# Shaping a nanobody against an SRCR domain

The target, an SRCR domain-containing protein from Deuterostomia: MQHTVILLTVRLVGGQASNEGRIEVYHDGQWGTVCDDYWDDNDASVICRQLGFGSSGTAFGSANFGEGSGEIWYDDVACSGHEANIDECGSRGWGIHNCVHGEDAGVFCSTSTGDDPSTV

The starting binder, a nanobody: QVQLVESGGGLVQAGGSLRLSCAASGIISSLFKIGWYRQAPGKERELVAGIKLDNDYPYYADSVKGRFTISRDNAKNTVYLQMNSLKPEDTAVYYCAANDRRTPYQEYWGQGTQVTVSS

Predicted complex (target, then binder):
């Protein structure tokens, strides 16, 4: 039995590695996407921290990692960059958006804080 | 201030075509997208198509993909929506809207233009 509770409410899809991809959020029994309206590096960094990759993320938009399907759960996400989880950030509310999947947001997460000599 | 003026609406038979125009004026240097929305009587306003202004990236609702094409004339600050293969379900007031980086979470709206598709 694992002693660790794993909260799988966010995932990255469509990247070449586990530290990048289209953001998908689990809500109401479905994985859905995030719209890129006002999507920025503060927002991306919150996602990257939530997933355990570190404190630095780079925002992508316009379905850079491919279009998702189904629901668009978040729009106008307004993270300060300090939040532990995306659900602590402002937004329009679950499933309230003016977007299509051609506007799906993504991230690239740093695998280190820049202190790793192997990445210089 | 941003002003958006739509034109090109009208009455057309099913299977026909229309071209809508959205002319933007005023302080428009920080707009980052312009989109078309529609609202039929008794329904919520819905996104139809739009274009990202920094790279002219178009995006479409599934219901119009393959039938509608959005384009931009940068010299005229005008966005066009070419609507082909029109269906009665496309009948609505079509609105142009824009998003501005300087006023986050606000949209600028035009007055709308009526499109009526007869069967």
């Amino acid at each position: 039995m694992q002693h660790t509770v794993i909260l799988l409410t966010v995932r990255l899809v469509g990247g070449q590695a586990s530290n990048e991809g289209r953001i998908e959020v689990y809500h109401d029994g479905q994985w859905g996407t995030v719209c890129d309206d006002y999507w920025d590096d503060n927002d991306a960094s919150v996602i990257c921290r939530q997933l355990g990759f570190g404190s630095s993320g780079t925002a992508f938009g316009s379905a850079n990692f491919g279009e998702g399907s189904g629901e668009i759960w978040y729009d106008d996400v307004a993270c300060s960059g300090h939040e532990a989880n995306i659900d602590e950030c402002g937004s329009r509310g679950w499933g309230i958006h003016n977007c299509v999947h051609g506007e799906d947001a993504g991230v690239f997460c740093s695998t280190s804080t820049g202190d790793d000599p192997s990445t210089v | 201030q941003v002003q958006l003026v739509e034109s090109g609406g009208g009455l057309v038979q099913a299977g026909g075509s229309l071209r809508l125009s959205c002319a933007a004026s005023g302080i428009i240097s920080s707009l980052f997208k312009i989109g078309w929305y529609r609202q039929a009587p008794g329904k919520e306003r819905e996104l139809v198509a739009g274009i990202k202004l920094d790279n002219d990236y178009p995006y479409y609702a599934d219901s119009v993909k393959g039938r509608f094409t959005i384009s931009r004339d940068n010299a005229k600050n005008t966005v066009y929506l070419q609507m082909n293969s029109l269906k009665p379900e496309d009948t609505a007031v079509y609105y142009c809207a824009a998003n501005d980086r300087r006023t986050p979470y606000q949209e600028y709206w035009g007055q709308g233009t009526q499109v009526t598709v007869s069967s």

The site lies in the target's loops, where acidic Asp36, Asp37, Asp76 and Glu103 accompany aromatic Tyr38, basic Arg92 and a small nonpolar patch at Cys99 and Val100. The nanobody meets it with all three binding loops (CDR1 to CDR3) and some framework.

Numbering is sequential along each chain, with no antibody scheme. Each mutant is made from the current lead, the best design so far, and compared with it. All structures and binding effects here are model predictions, and none is an experimental finding.

## The loops facing Asp37 and Tyr38

What happens when the starting binder takes F32Y and K33H in CDR1, with T103V and Y105I in CDR3? The mutant underperforms badly in silico, with no reliable pose. Binder Lys33 originally forms salt bridges with target Asp37 and Glu103, which a mostly neutral histidine is unlikely to preserve. Isoleucine also removes the Tyr105 ring that rests on target Tyr38 and Asp76.

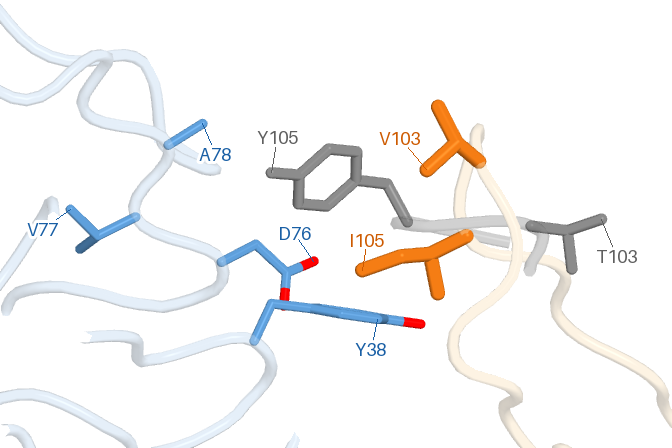
Y105I and T103V overlaid on the earlier pose near target Tyr38 and Asp76, with old side chains gray, new ones orange and target residues blue. Throughout, dashed lines are the polar contacts of just the one model drawn; some don't hold up in repeat predictions, and the text doesn't count them.

How does K33Y fare alongside Y57L in CDR2? It is a far poorer predicted binder, and its placement is uncertain. Position 33 again loses its charge, while leucine lacks the hydroxyl with which binder Tyr57 can hydrogen-bond to the backbone of target Ser62 and Gly102. Either loss could matter.

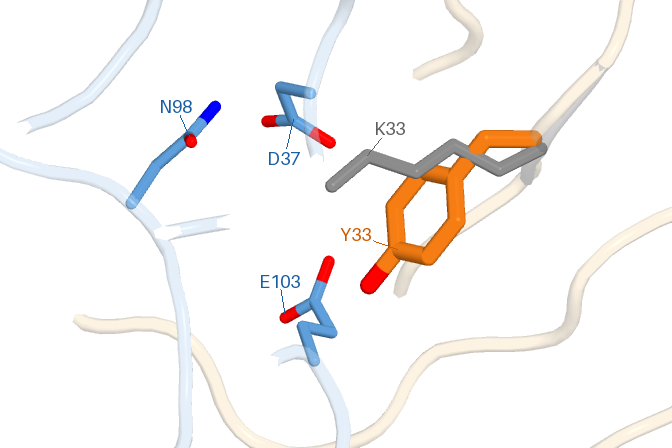
K33Y overlaid on the earlier pose near target Asp37 and Glu103.

What about F32Y with N99K in CDR3? The predicted effect is positive, and both edits enter the current lead. Binder Asn99 only grazes target Tyr38, whereas lysine lies against Tyr38 and Asp37 and forms a salt bridge with the latter, despite the like charge of target Arg92 nearby. That bridge is the likeliest explanation, since binder Tyr32 packs much as phenylalanine does. Binder Lys52 also gains a hydrogen bond to target Ser62.

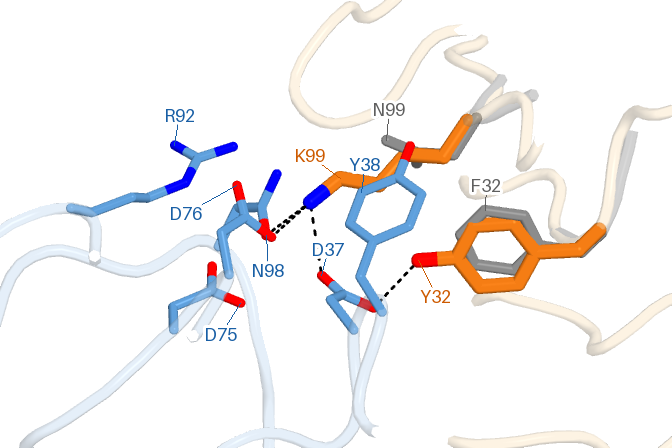
N99K and F32Y near target Asp37, Tyr38 and Arg92.

Where do K99Y, P104G and Y105L, all in CDR3, take the design? The mutant is expected to be a much weaker binder and has no dependable pose. Tyrosine cannot keep the new salt bridge, and the other edits replace rings that lie against target Tyr38. Glycine may also loosen the loop.

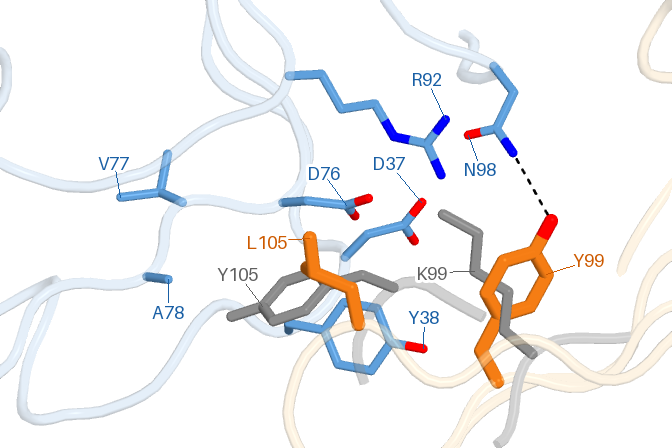
K99Y and Y105L near target Asp37, Tyr38 and Asp76.

## CDR2 and the neighbouring loops

What follows from K33R, K52Q and Y57Q? These edits are predicted to destabilize the complex severely, leaving its arrangement unresolved. Arginine keeps the charge at 33, though in a bulkier form. The glutamines remove the charge that binder Lys52 pairs with target Asp36 and the Tyr57 ring that sits on target Ser62, so arginine cannot be judged alone.

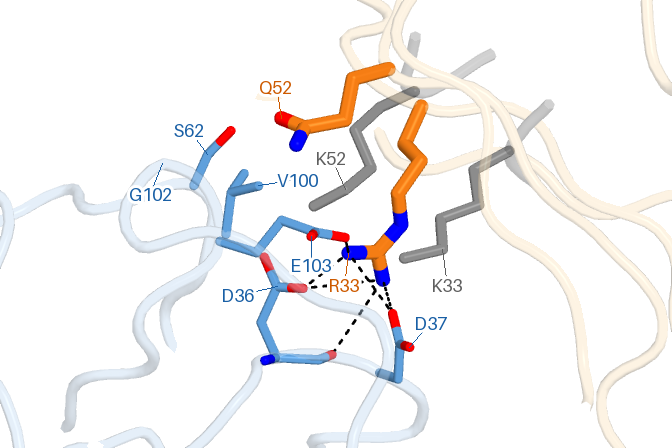
K33R and K52Q near target Asp36, Asp37 and Glu103.

How does the binder respond to K33E, Y59R, P104I and Y105F? The predicted effect is strongly negative, and no credible pose emerges. Glutamate at 33 would face target Asp37 and Glu103, probably turning attraction into repulsion. The binder also gives up the Tyr59 ring over target Val100 and alters the CDR3 residues beside target Tyr38.

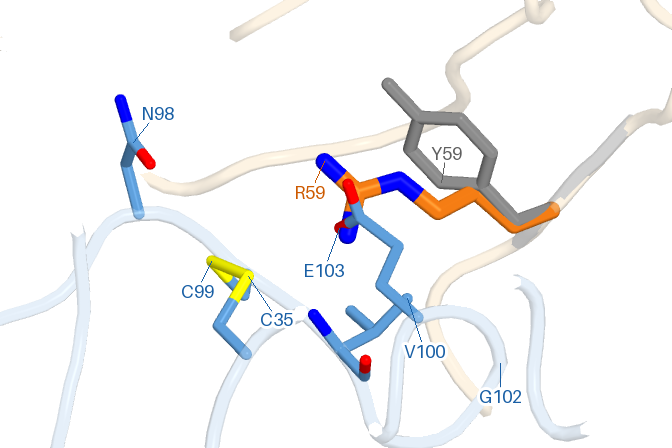
Y59R overlaid on the earlier pose near target Val100 and Glu103.

## CDR3 and the backbone around Tyr38 and Asp76

What do S30R in CDR1 and T103R and P104N in CDR3 bring? This mutant outperforms the current lead in silico and replaces it. Where threonine scarcely reaches the target, binder Arg103 hydrogen-bonds to the backbone of target Tyr38, Asp76 and Val77 and packs against Tyr38 and Ala78. Its long, donor-rich side chain suits backbone carbonyls and plausibly drives the gain.

Binder Arg30 and Asn104 make no lasting contact. The gain comes even though binder positions 32, 104 and 105 stop packing against target Tyr38, and Tyr105 leaves target Asp76.

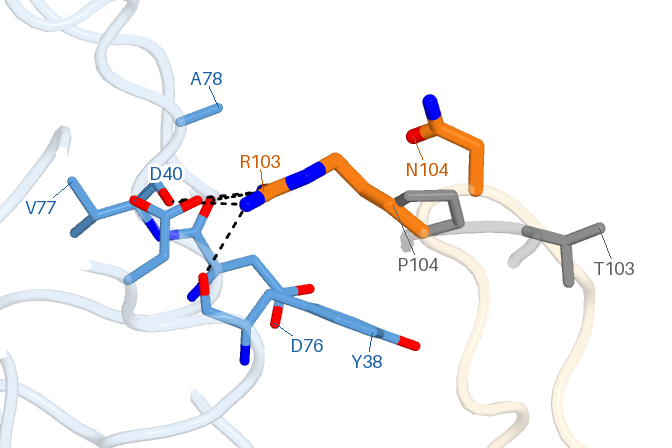
T103R and P104N near target Tyr38, Asp76, Val77 and Ala78.

What is the effect of Y32G, K33Q, Y59F and R103K? The result is a far poorer predicted binder with no trustworthy pose. Lysine keeps the charge at 103 but lacks arginine's broad hydrogen-bonding head. Glutamine also neutralizes position 33 and glycine strips the ring from 32, so the cause remains open.

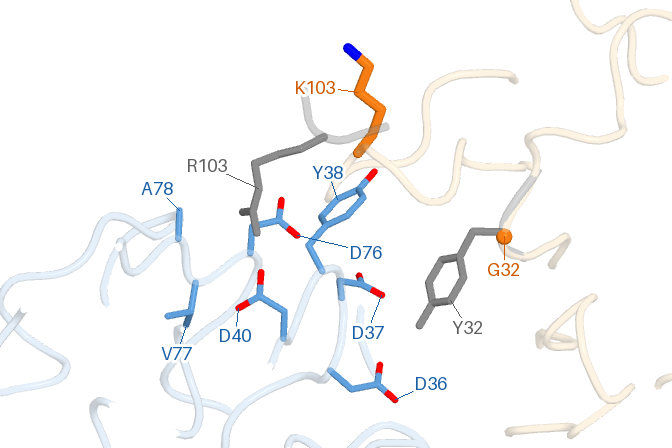
R103K and Y32G overlaid on the earlier pose near target Asp37, Tyr38 and Asp76.

And K99R together with R103L? The pair underperforms by a wide margin in silico. Binder Lys99 by now bridges both Asp37 and Asp76 on the target, and arginine preserves those bridges. Leucine at 103 still touches target Tyr38 but loses the backbone hydrogen bonds, making it the likelier cause.

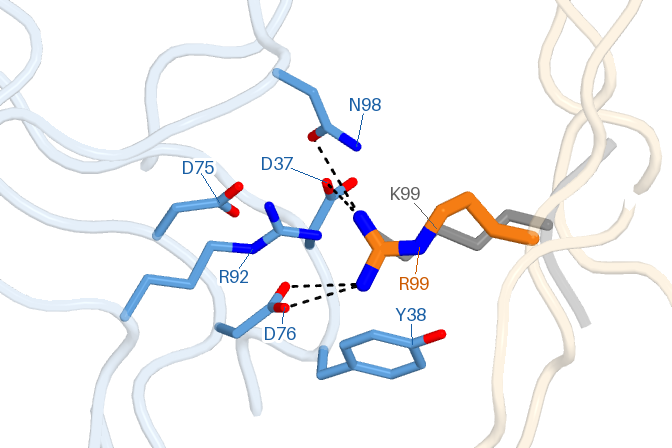
K99R near target Asp37, Asp76 and Arg92.

How does K99R do with Y32T, Y59M and R103Y? Predicted binding is much weaker, and the binder finds no convincing placement. Tyrosine probably cannot reproduce the hydrogen bonding of binder Arg103, while methionine removes the flat ring covering target Val100, Gly102 and Glu103.

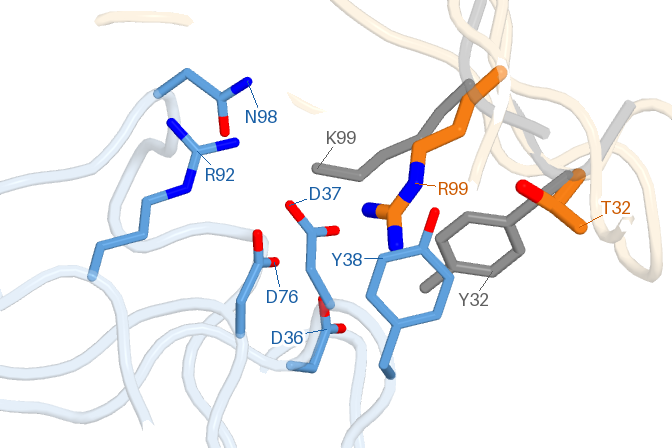
K99R and Y32T overlaid on the earlier pose near target Asp36, Asp37 and Asp76.

## The CDR1 and CDR2 side of the interface

What comes of L31I in CDR1 with D54E and D56G in CDR2? The predicted effect is about neutral, so the current lead stays. None of these positions holds a steady contact before or after. Binder Tyr32 picks up a hydrogen bond to target Asp37 and packing against Tyr38, with no clear net benefit.

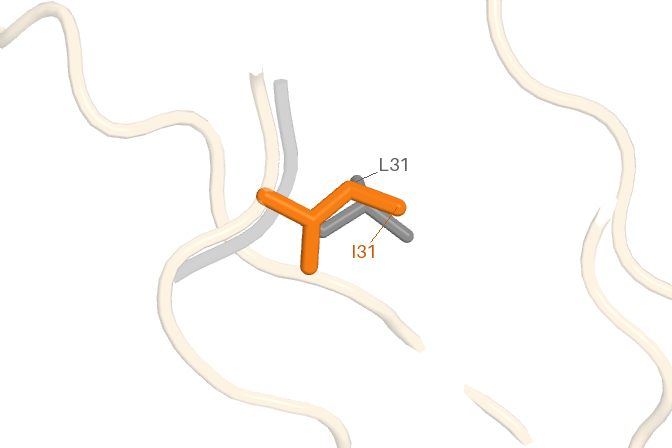
L31I, with no target residue close enough to be drawn.

How do Y32R and D100N compare? The mutant is a poorer predicted binder. Binder Arg32 forms a salt bridge with target Asp37, which tyrosine only brushes, and Asn100 keeps the backbone hydrogen bond to target Tyr38. The contacts do not explain the decline, but binder Lys33 and Lys99 already serve Asp37, so further charge may add little.

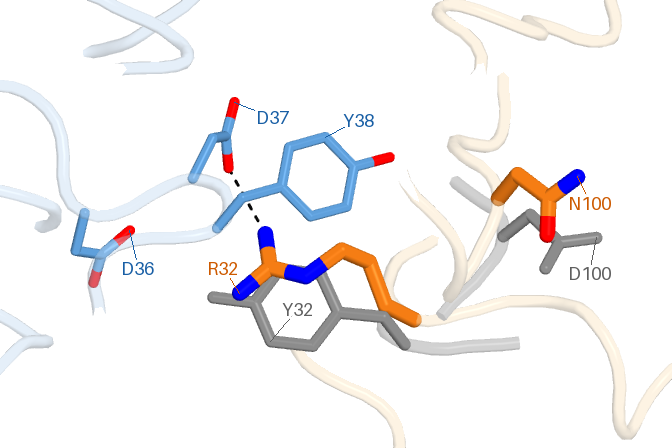
Y32R and D100N near target Asp36, Asp37 and Tyr38.

What if L31I and D54E come with Y59F and, in CDR3, Q106A? This combination is expected to be a stronger binder and becomes the current lead. Binder Phe59 covers target Val100, Gly102 and Glu103 just as tyrosine does, suggesting that the hydroxyl is dispensable. The other edited positions stay clear of the target, so their contacts offer no explanation, and no single edit can take the credit.

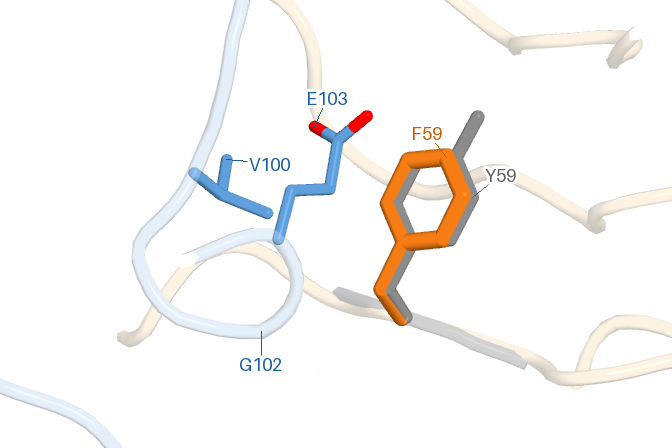
Y59F near target Val100, Gly102 and Glu103.

## Across the acidic patch

What do K99D and R103V do in CDR3? They are predicted to destabilize the complex greatly. Binder Asp99 pairs with target Arg92 and hydrogen-bonds to Asn98, but gives up the bridges to Asp37 and Asp76. Valine at 103 loses touch with the target. New salt bridges from binder Lys52 to target Asp37 and Glu103 apparently cannot compensate.

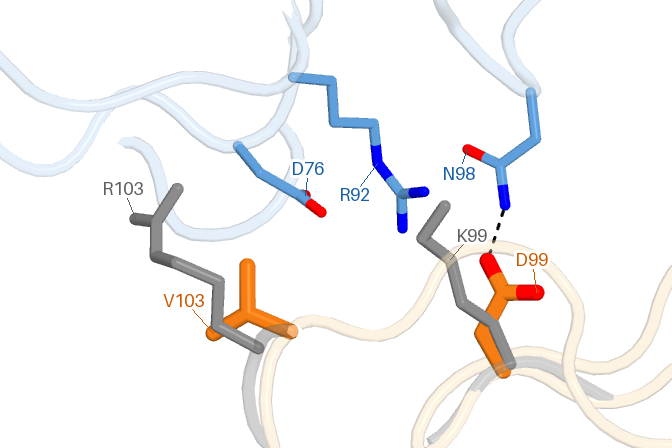
K99D and R103V near target Asp76, Arg92 and Asn98, with the old binder overlaid on the new pose.

How does a mutant carrying Y32W, K33G, Y57F and D100T behave? It underperforms heavily in silico, with no well-defined pose. Glycine erases the Lys33 salt bridges, and phenylalanine removes the Tyr57 hydroxyl facing the target backbone. Tryptophan may also disturb the hydrogen bond that binder Tyr32 now makes to target Asp36.

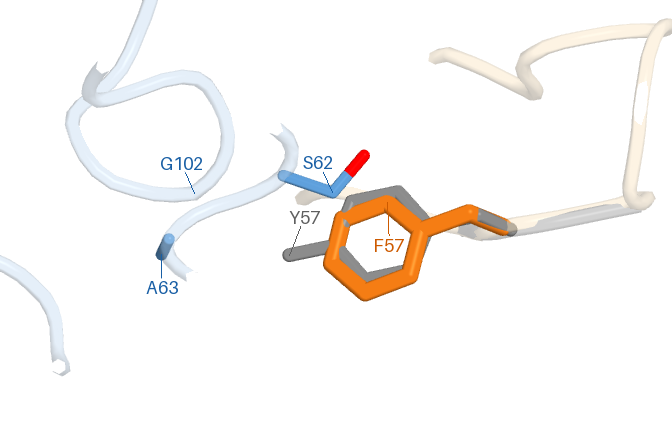
Y57F overlaid on the earlier pose near target Ser62 and Gly102.

What results from K52Y, D56G and F59Y in CDR2, plus R103I? The predicted effect is sharply negative. Binder Tyr52 replaces the salt bridge to target Asp36 with a hydrogen bond and packing, while Ile103 makes no stable contact. The pose shifts, and binder Tyr32 loses its hold on target Asp36 and Asp37. Position 59 keeps its packing and 56 remains out of contact, which points toward the edits at 52 and 103.

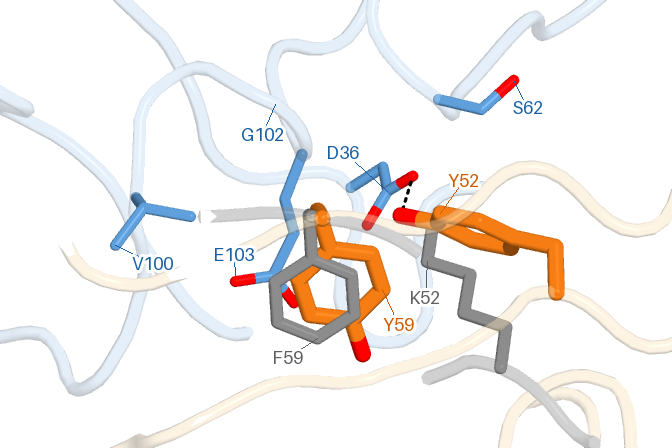
K52Y and F59Y near target Asp36, Ser62 and Val100.

What about Y32F, K52R and D100T? The mutant is expected to be a far weaker binder. Binder Arg52 keeps lysine's bonds to target Asp36 and Ser62, but Phe32 cannot hydrogen-bond to Asp36 and packs against target Tyr38 instead. Binder Thr100 loses the backbone bond to Tyr38, and Arg103 loses its bond to target Asp76. These losses may add up.

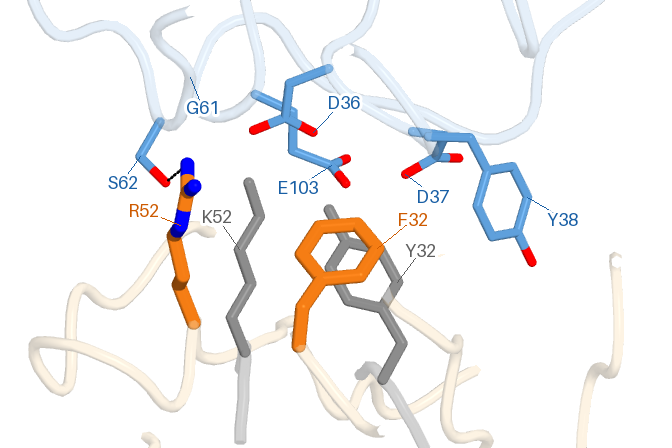
K52R and Y32F near target Asp36, Tyr38 and Ser62.

## The whole interface

The best design carries S30R, L31I, F32Y, D54E, Y59F, N99K, T103R, P104N and Q106A. It is a far better predicted binder than the start, with a confidently modelled interface.

Its sequence: QVQLVESGGGLVQAGGSLRLSCAASGIISRIYKIGWYRQAPGKERELVAGIKLENDYPFYADSVKGRFTISRDNAKNTVYLQMNSLKPEDTAVYYCAAKDRRRNYAEYWGQGTQVTVSS

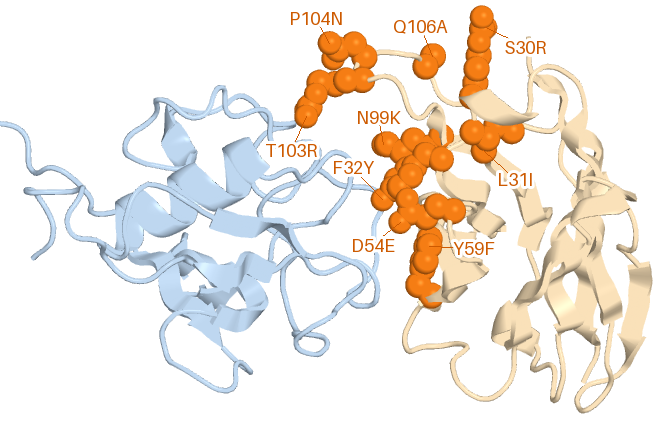
The final complex, with the target pale blue, the binder pale orange and side chains that differ from the start as orange spheres.

The predictions favor well-placed positive charge on the binder: Lys33 facing target Asp37 and Glu103, Lys52 facing Asp36, and Lys99 between Asp37 and Asp76. They also favor hydrogen bonds to the target backbone, from binder Arg103 to Tyr38, Asp76 and Val77, from Tyr57 to Ser62 and Gly102, and from the backbone of Asp100 to Tyr38.

Around these, the preferred binder has Tyr32 hydrogen-bonding to target Asp36 and an aromatic ring at 59 over target Val100. Its unedited framework adds Tyr37 against target Asn98, Leu47 on Cys99 and Val100, and Lys65 paired with Glu67.

The predictions argue against replacing binder Lys33, Tyr57 or Arg103, and against acidic or neutral residues at 52 and 99, although these edits always come with others. Extra positive charge is no guarantee, as the Arg32 mutant shows. What this target appears to want is charge that meets its acidic side chains while the hydrogen bonds to its backbone stay intact.